The target is the DNA polymerase beta subunit from Desulfobacterales.

Target sequence: MNISQKNLATYRETARKKENAAKEQIQYRYKKAWKTAYNLSKILKEEFHVTETFVFGSLGYLRPELFHMHSDIDIAVRGLDHKKYYSAVARLMDCDFEVDLIMMDFASNKLRQRIEKEGILL

Starting nanobody, numbered sequentially along its chain: EVQLVESGGGLVQPGGSLRLSCAASGSILSILVMAWYRQAPGKGRELVAGITNTGGTDYADSVKGRFTISRDNAKNTLYLQMNSLRPEDTAVYYCAFLILLRGADYPTDYWGQGTLVTVSS

All structures and binding effects described here are computed predictions, not measurements.

## Trial 1: T54N

After the T54N change, does binding to the target go down?

Prediction: Yes, it falls below that of the starting design, which remains the reference, meaning the best design so far. In the binder's CDR2 loop, Thr54 hydrogen-bonds to the backbone of target Glu116 and Gly119. Asn54 keeps only the Glu116 bond, which suggests that a short hydroxyl side chain fits this stretch better than a longer amide.

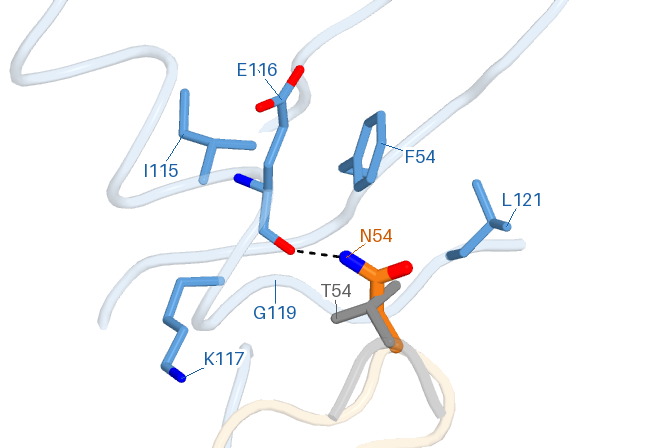
T54N near target Glu116 and Gly119, with the old side chain gray, the new one orange and target residues blue. In every panel, a dashed line is a polar contact in that particular model; only those that persist from model to model count as bonds in the text.

## Trial 2: V33M+G56F+Y106R

Is V33M+G56F+Y106R worth pursuing for binding?

Prediction: No, it is expected to bind far worse. In the reference, binder Val33 rests against target Leu62 and Ile120, binder Gly56 shares a backbone hydrogen bond with target Lys117, and binder Tyr106 lies against target Lys35 and Tyr38. With all three CDR loops altered, the variant cannot be placed reliably on the target, and no single change can be blamed.

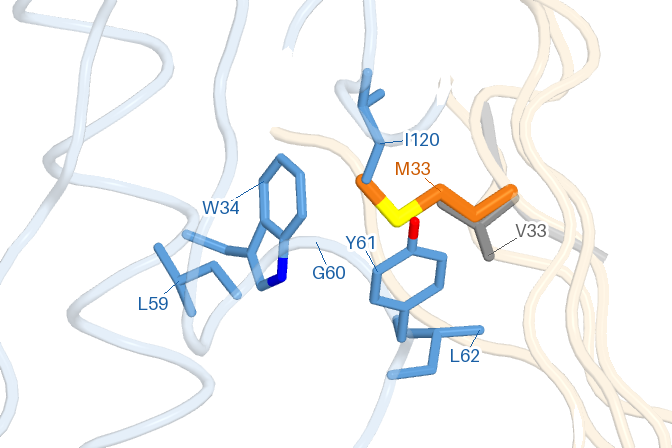
V33M near target Leu62 and Ile120, with the variant laid onto the reference pose.

## Trial 3: G56K

Does G56K reduce the binder's affinity?

Prediction: No, modelled affinity seems steady, and the reference stays. This CDR2 position gives up its backbone bond to target Lys117, while the new lysine lies against target Glu118. One interaction may roughly compensate for the other.

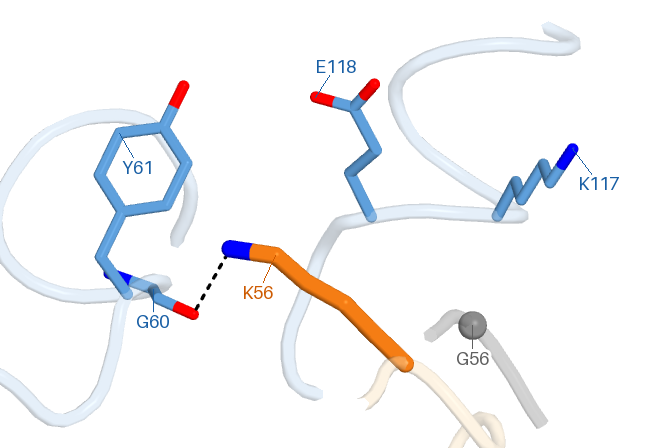
G56K beside target Lys117 and Glu118.

## Trial 4: L32G

Is L32G a poorer binder than the reference?

Prediction: Yes, it is computed to be far poorer. Leu32 in CDR1 makes a hydrophobic contact with target Ile120, and with glycine there no dependable binding arrangement emerges. Glycine both removes the side chain and makes the loop more flexible, and either effect could matter.

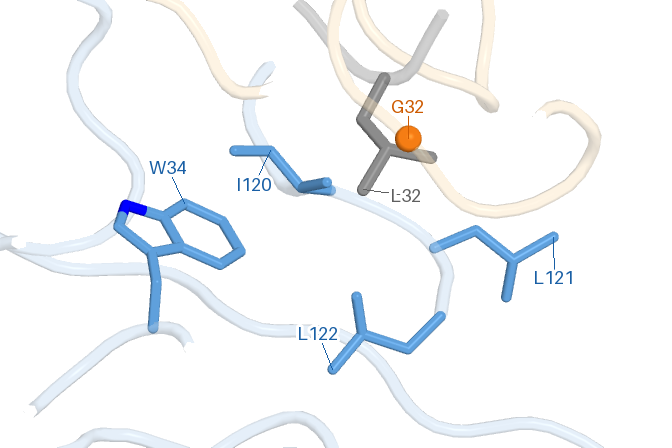
L32G near target Trp34 and Ile120.

## Trial 5: T52V

Is T52V affinity-enhancing, affinity-reducing or neutral?

Prediction: Affinity-enhancing as modelled, so it joins the reference. Thr52 in CDR2 touches target Ile120, and Val52 keeps that contact while adding target Tyr61 and Glu118. Valine has nearly the same shape as threonine, with a methyl replacing the hydroxyl, which probably suits the nonpolar parts of these neighbours.

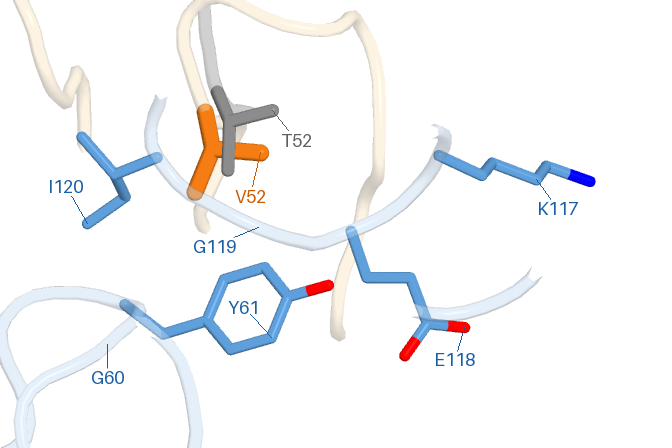
T52V among target Tyr61, Glu118 and Ile120.

## Trial 6: S30R

Is S30R a gain, a loss or neutral for binding?

Prediction: A computed gain, and it is carried forward. Ser30 in CDR1 has no lasting contact with the target, whereas the longer arginine just reaches the target's last residues, Leu121 and Leu122. Elsewhere, binder Thr54 comes to rest against target Phe54. These modest additions may help, though they do not clearly explain the gain.

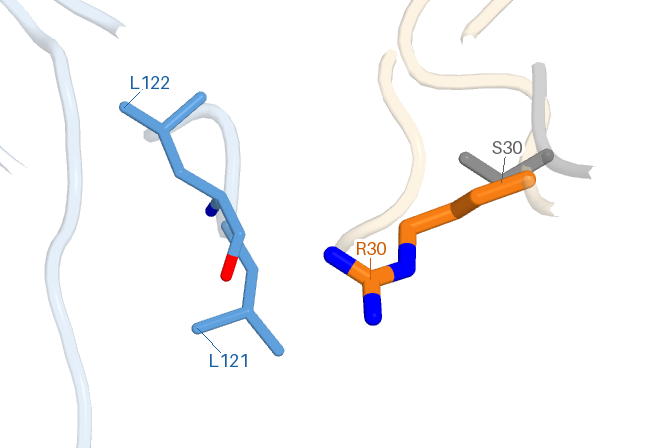
S30R near target Leu121 and Leu122.

## Trial 7: V33R

After the V33R change, does binding go down?

Prediction: No, it is expected to stay level, so the reference keeps Val33. Arginine at this CDR1 position preserves the contacts with target Leu62 and Ile120 and adds a hydrogen bond to target Tyr30. Binder Tyr37 also meets target Pro64, and binder Leu47 and Asp58 meet target Leu62. The cost of partly burying a charge may cancel these additions.

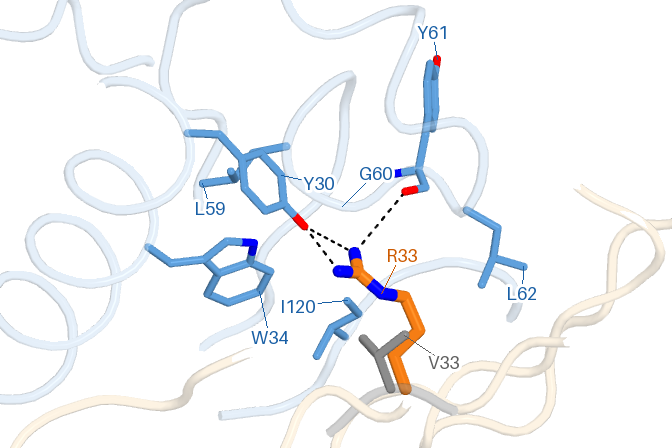
V33R among target Tyr30, Leu62 and Ile120.

## Trial 8: Y59F

Is Y59F worth pursuing?

Prediction: Not for binding, which is computed to be about unchanged, so the reference stays. Tyr59 in CDR2 only grazes target Arg63, and Phe59 hydrogen-bonds to that residue through the binder's backbone. The tyrosine hydroxyl therefore seems to contribute little.

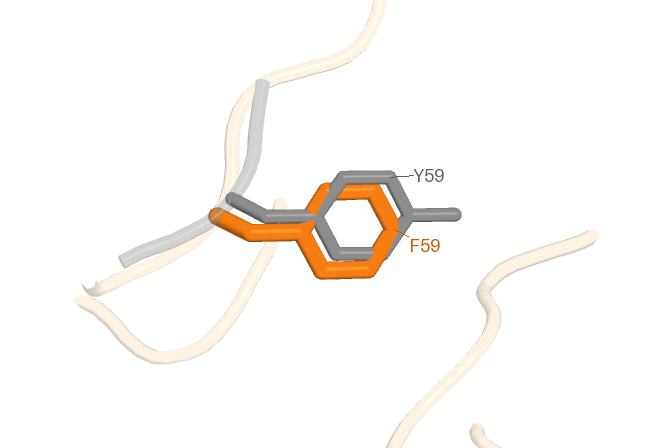
Y59F, with no target residue close enough to be drawn.

## Trial 9: Y106K

Does Y106K reduce affinity for the target?

Prediction: Yes, modelled affinity decreases, and the change is dropped. Tyr106 in CDR3 lies against Lys35 and Tyr38 on a target helix, but Lys106 retains only the Lys35 contact. Losing the contact between aromatic rings probably hurts, as may placing two positive charges together.

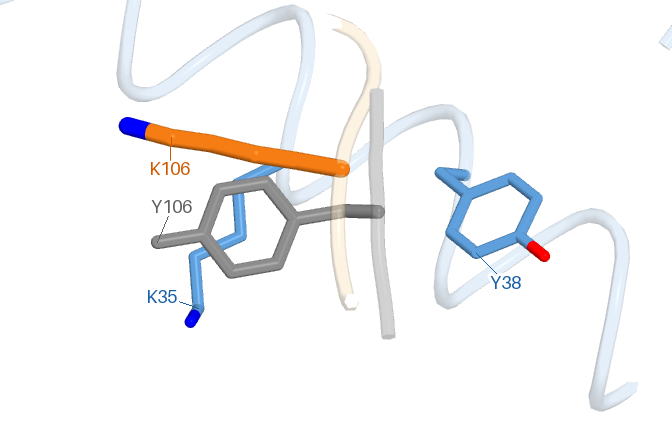
Y106K beside target Lys35 and Tyr38.

## Trial 10: G56N+L100S+D109E

Is G56N+L100S+D109E a poorer binder than the reference?

Prediction: Yes, it is expected to be much poorer. In CDR2, Asn56 trades the backbone bond to target Lys117 for contact with target Glu118. In CDR3, Ser100 still touches target Tyr38 but offers less hydrophobic surface than leucine, and Glu109 skims target Lys31 as the aspartate does.

Binder Tyr106 also loses target Tyr38, and binder Val52 loses target Glu118. Looser packing around Tyr38 is a plausible cause, but the effects of the three changes cannot be separated.

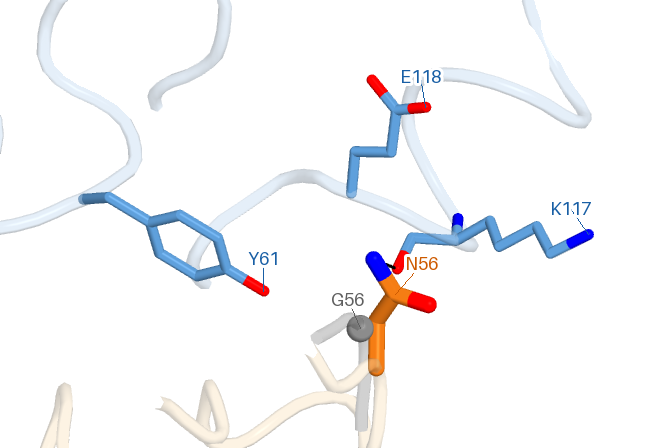
G56N near target Tyr61, Lys117 and Glu118.

## Trial 11: V33R+I51S+T54S

Would you classify V33R+I51S+T54S as affinity-enhancing, affinity-reducing or neutral?

Prediction: Affinity-enhancing as computed, and all three changes enter the reference. Binder Arg33 keeps valine's contacts with target Leu62 and Ile120, and hydrogen-bonds to target Tyr30 and to the backbone of target Leu59, Gly60 and Tyr61. In CDR2, Ser51 brushes target Leu62, where Ile51 has no consistent contact. Binder Ser54 gives up threonine's packing against target Phe54 and Gly119, but bonds to the backbone of target Glu116 in addition to Lys117 and Gly119.

Elsewhere, binder Arg30 now bonds to the backbone of target Leu121 and rests against Leu122, and binder Tyr37 meets target Pro64. Since V33R alone is neutral, one or both serines appear necessary for the gain, perhaps by letting Arg33 settle against the target loop's backbone.

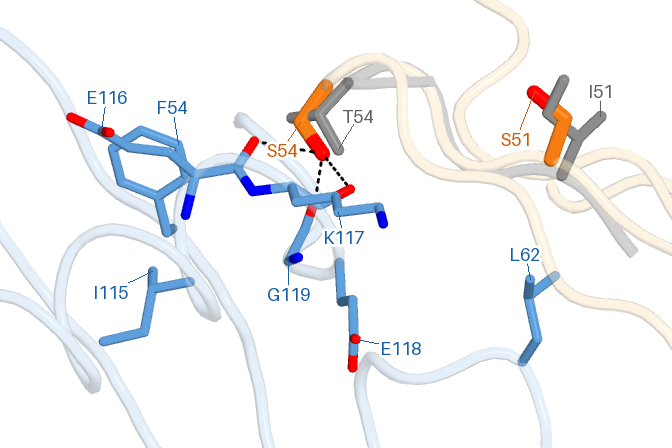
T54S and I51S with target Leu62, Glu116, Lys117 and Gly119.

## Trial 12: L98F+L100N+D109I

Would you label L98F+L100N+D109I a gain, a loss or neutral?

Prediction: A large loss in modelled binding, so these CDR3 changes are discarded. Binder Leu98 rests against target Trp34, whereas Phe98 meets target Leu62. Binder Asn100 keeps contact with target Tyr38 and adds a hydrogen bond to it. Binder Ile109 loses the hydrogen bond and packing that Asp109 makes with target Tyr30 in the current reference.

The binder shifts on the target and, despite some new contacts, its Arg33 loses the bonds to target Tyr30, Leu59 and Tyr61. Together the changes seem to disrupt a polar network worth more than what they add.

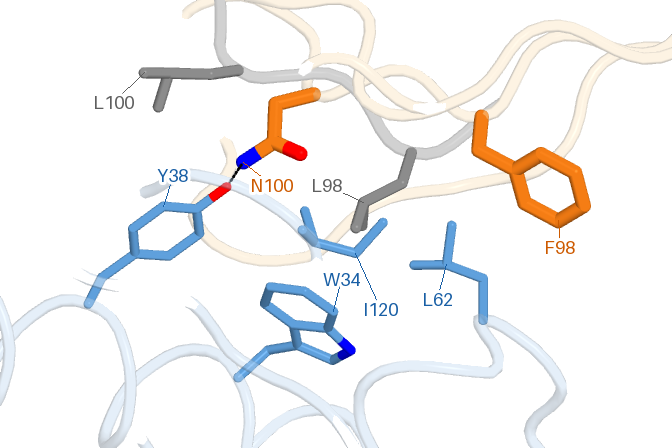
L98F and L100N near target Trp34, Tyr38 and Leu62.

## Trial 13: R33S+V52T+L100F

After R33S+V52T+L100F, does binding go down?

Prediction: Yes, computed binding drops sharply. Binder Ser33 keeps only the contact with target Leu62, losing Ile120 and all of arginine's hydrogen bonds. Binder Thr52 loses target Leu62 but gains packing and a backbone bond at target Gly119. Binder Phe100 still touches target Tyr38, while binder Tyr106 and Pro107 no longer do, possibly because the larger ring crowds them out. Any of the three changes could contribute.

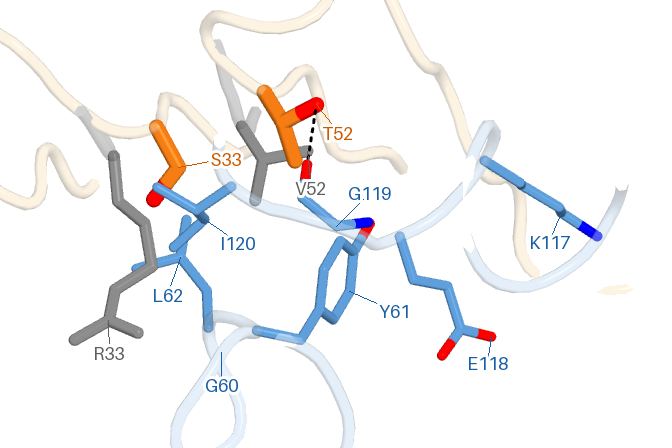
V52T and R33S near target Leu62, Gly119 and Ile120.

## Trial 14: R33N

Is R33N worth pursuing for binding?

Prediction: No, it is modelled to bind far worse. Binder Asn33 still touches target Leu62 and Ile120, but appears too short to make arginine's hydrogen bonds. The losses spread: binder Leu32, Gly56 and Pro107 part from target Ile120, Lys117 and Trp34, respectively. Valine matches arginine in trial 7 without such bonds, so a short polar group beside hydrophobic residues may be part of the problem.

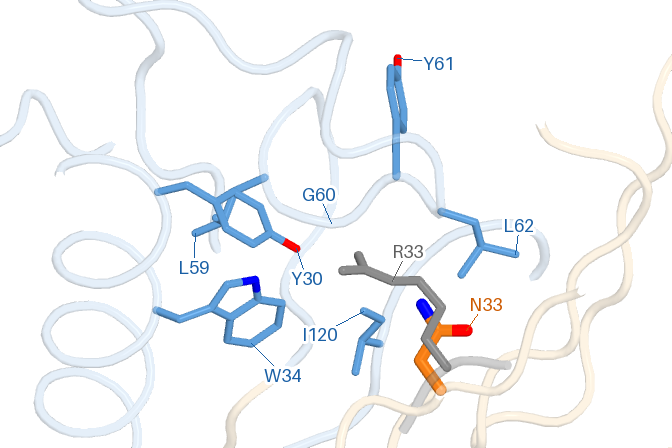
R33N among target Tyr30, Leu62 and Ile120.

## Trial 15: D105N

Does D105N reduce the binder's affinity?

Prediction: No, expected affinity holds steady, and the reference keeps Asp105. Either residue at this CDR3 position only grazes target Tyr38, so its charge seems unimportant. Binder Arg33 loses its bond to the backbone of target Leu59 at no evident cost.

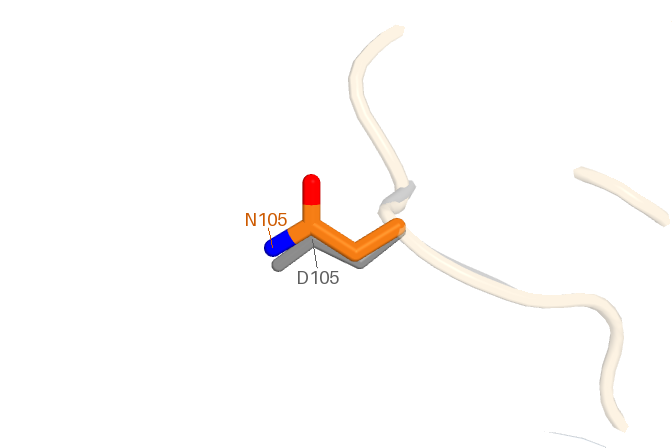
D105N, with no target residue near enough to be shown.

## Trial 16: N53L

Is N53L a poorer binder than the reference?

Prediction: Yes, it is computed to be poorer by a wide margin. Asn53 in CDR2 lies against target Leu121 and hydrogen-bonds to its backbone. Leucine is similar in size, but its side chain cannot form that bond and makes only faint contact. Binder Arg30 also loses its hold on target Leu121 and Leu122, and binder Arg33 its bond to target Leu59. The asparagine probably helps anchor the end of the target chain.

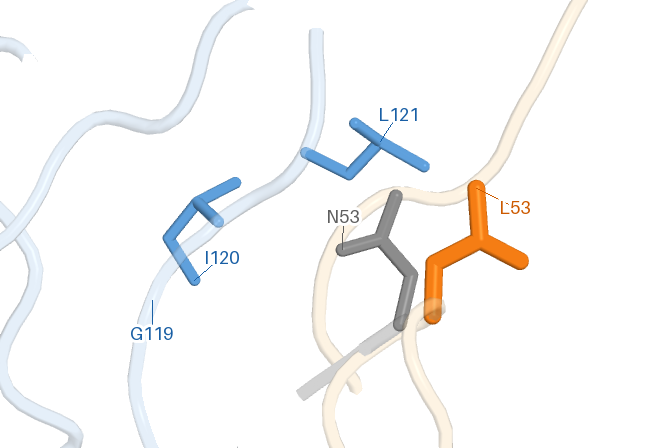
N53L near target Gly119, Ile120 and Leu121.

## What this target wants

The best design comes from trial 11. It carries S30R+V33R+I51S+T52V+T54S, has a confidently modelled interface, and is predicted to bind far better than the starting nanobody.

Final sequence: EVQLVESGGGLVQPGGSLRLSCAASGSILRILRMAWYRQAPGKGRELVAGSVNSGGTDYADSVKGRFTISRDNAKNTLYLQMNSLRPEDTAVYYCAFLILLRGADYPTDYWGQGTLVTVSS

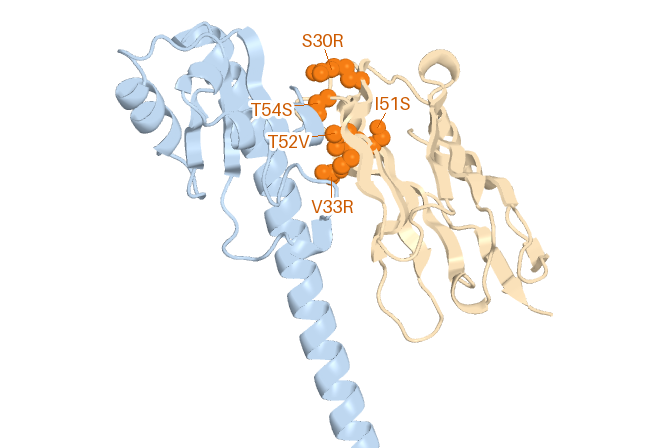
The whole final complex, with the target pale blue, the binder pale orange and the side chains that differ from the start as orange spheres.

The predictions favor a binder that combines hydrophobic contact around target Leu62 and Ile120 with hydrogen bonds to the nearby backbone. Binder Leu32 and Val52 supply the nonpolar surface. Small polar side chains, Asn53 and Ser54, bond to the target's backbone between Glu116 and Leu121, and the long Arg30 reaches the end of that chain. In the company of Ser51 and Ser54, binder Arg33 does both jobs, touching the hydrophobic pair while bonding to target Tyr30 and the Leu59 to Tyr61 backbone.

Against target Trp34 and Tyr38, the predictions favor keeping the binder's nonpolar and aromatic Leu98, Leu100, Tyr106 and Pro107, though only Tyr106 is tested alone. Binder Asp109 bonds to target Tyr30. Binder Tyr37 bonds to the backbone of target Leu62, and binder Asp58 forms a salt bridge with target Arg63, but neither is varied.

The predictions argue against glycine at binder position 32, a short polar residue at 33, leucine at 53, asparagine at 54 and lysine at 106. They tolerate the single changes tried at 56, 59 and 105, without rewarding them.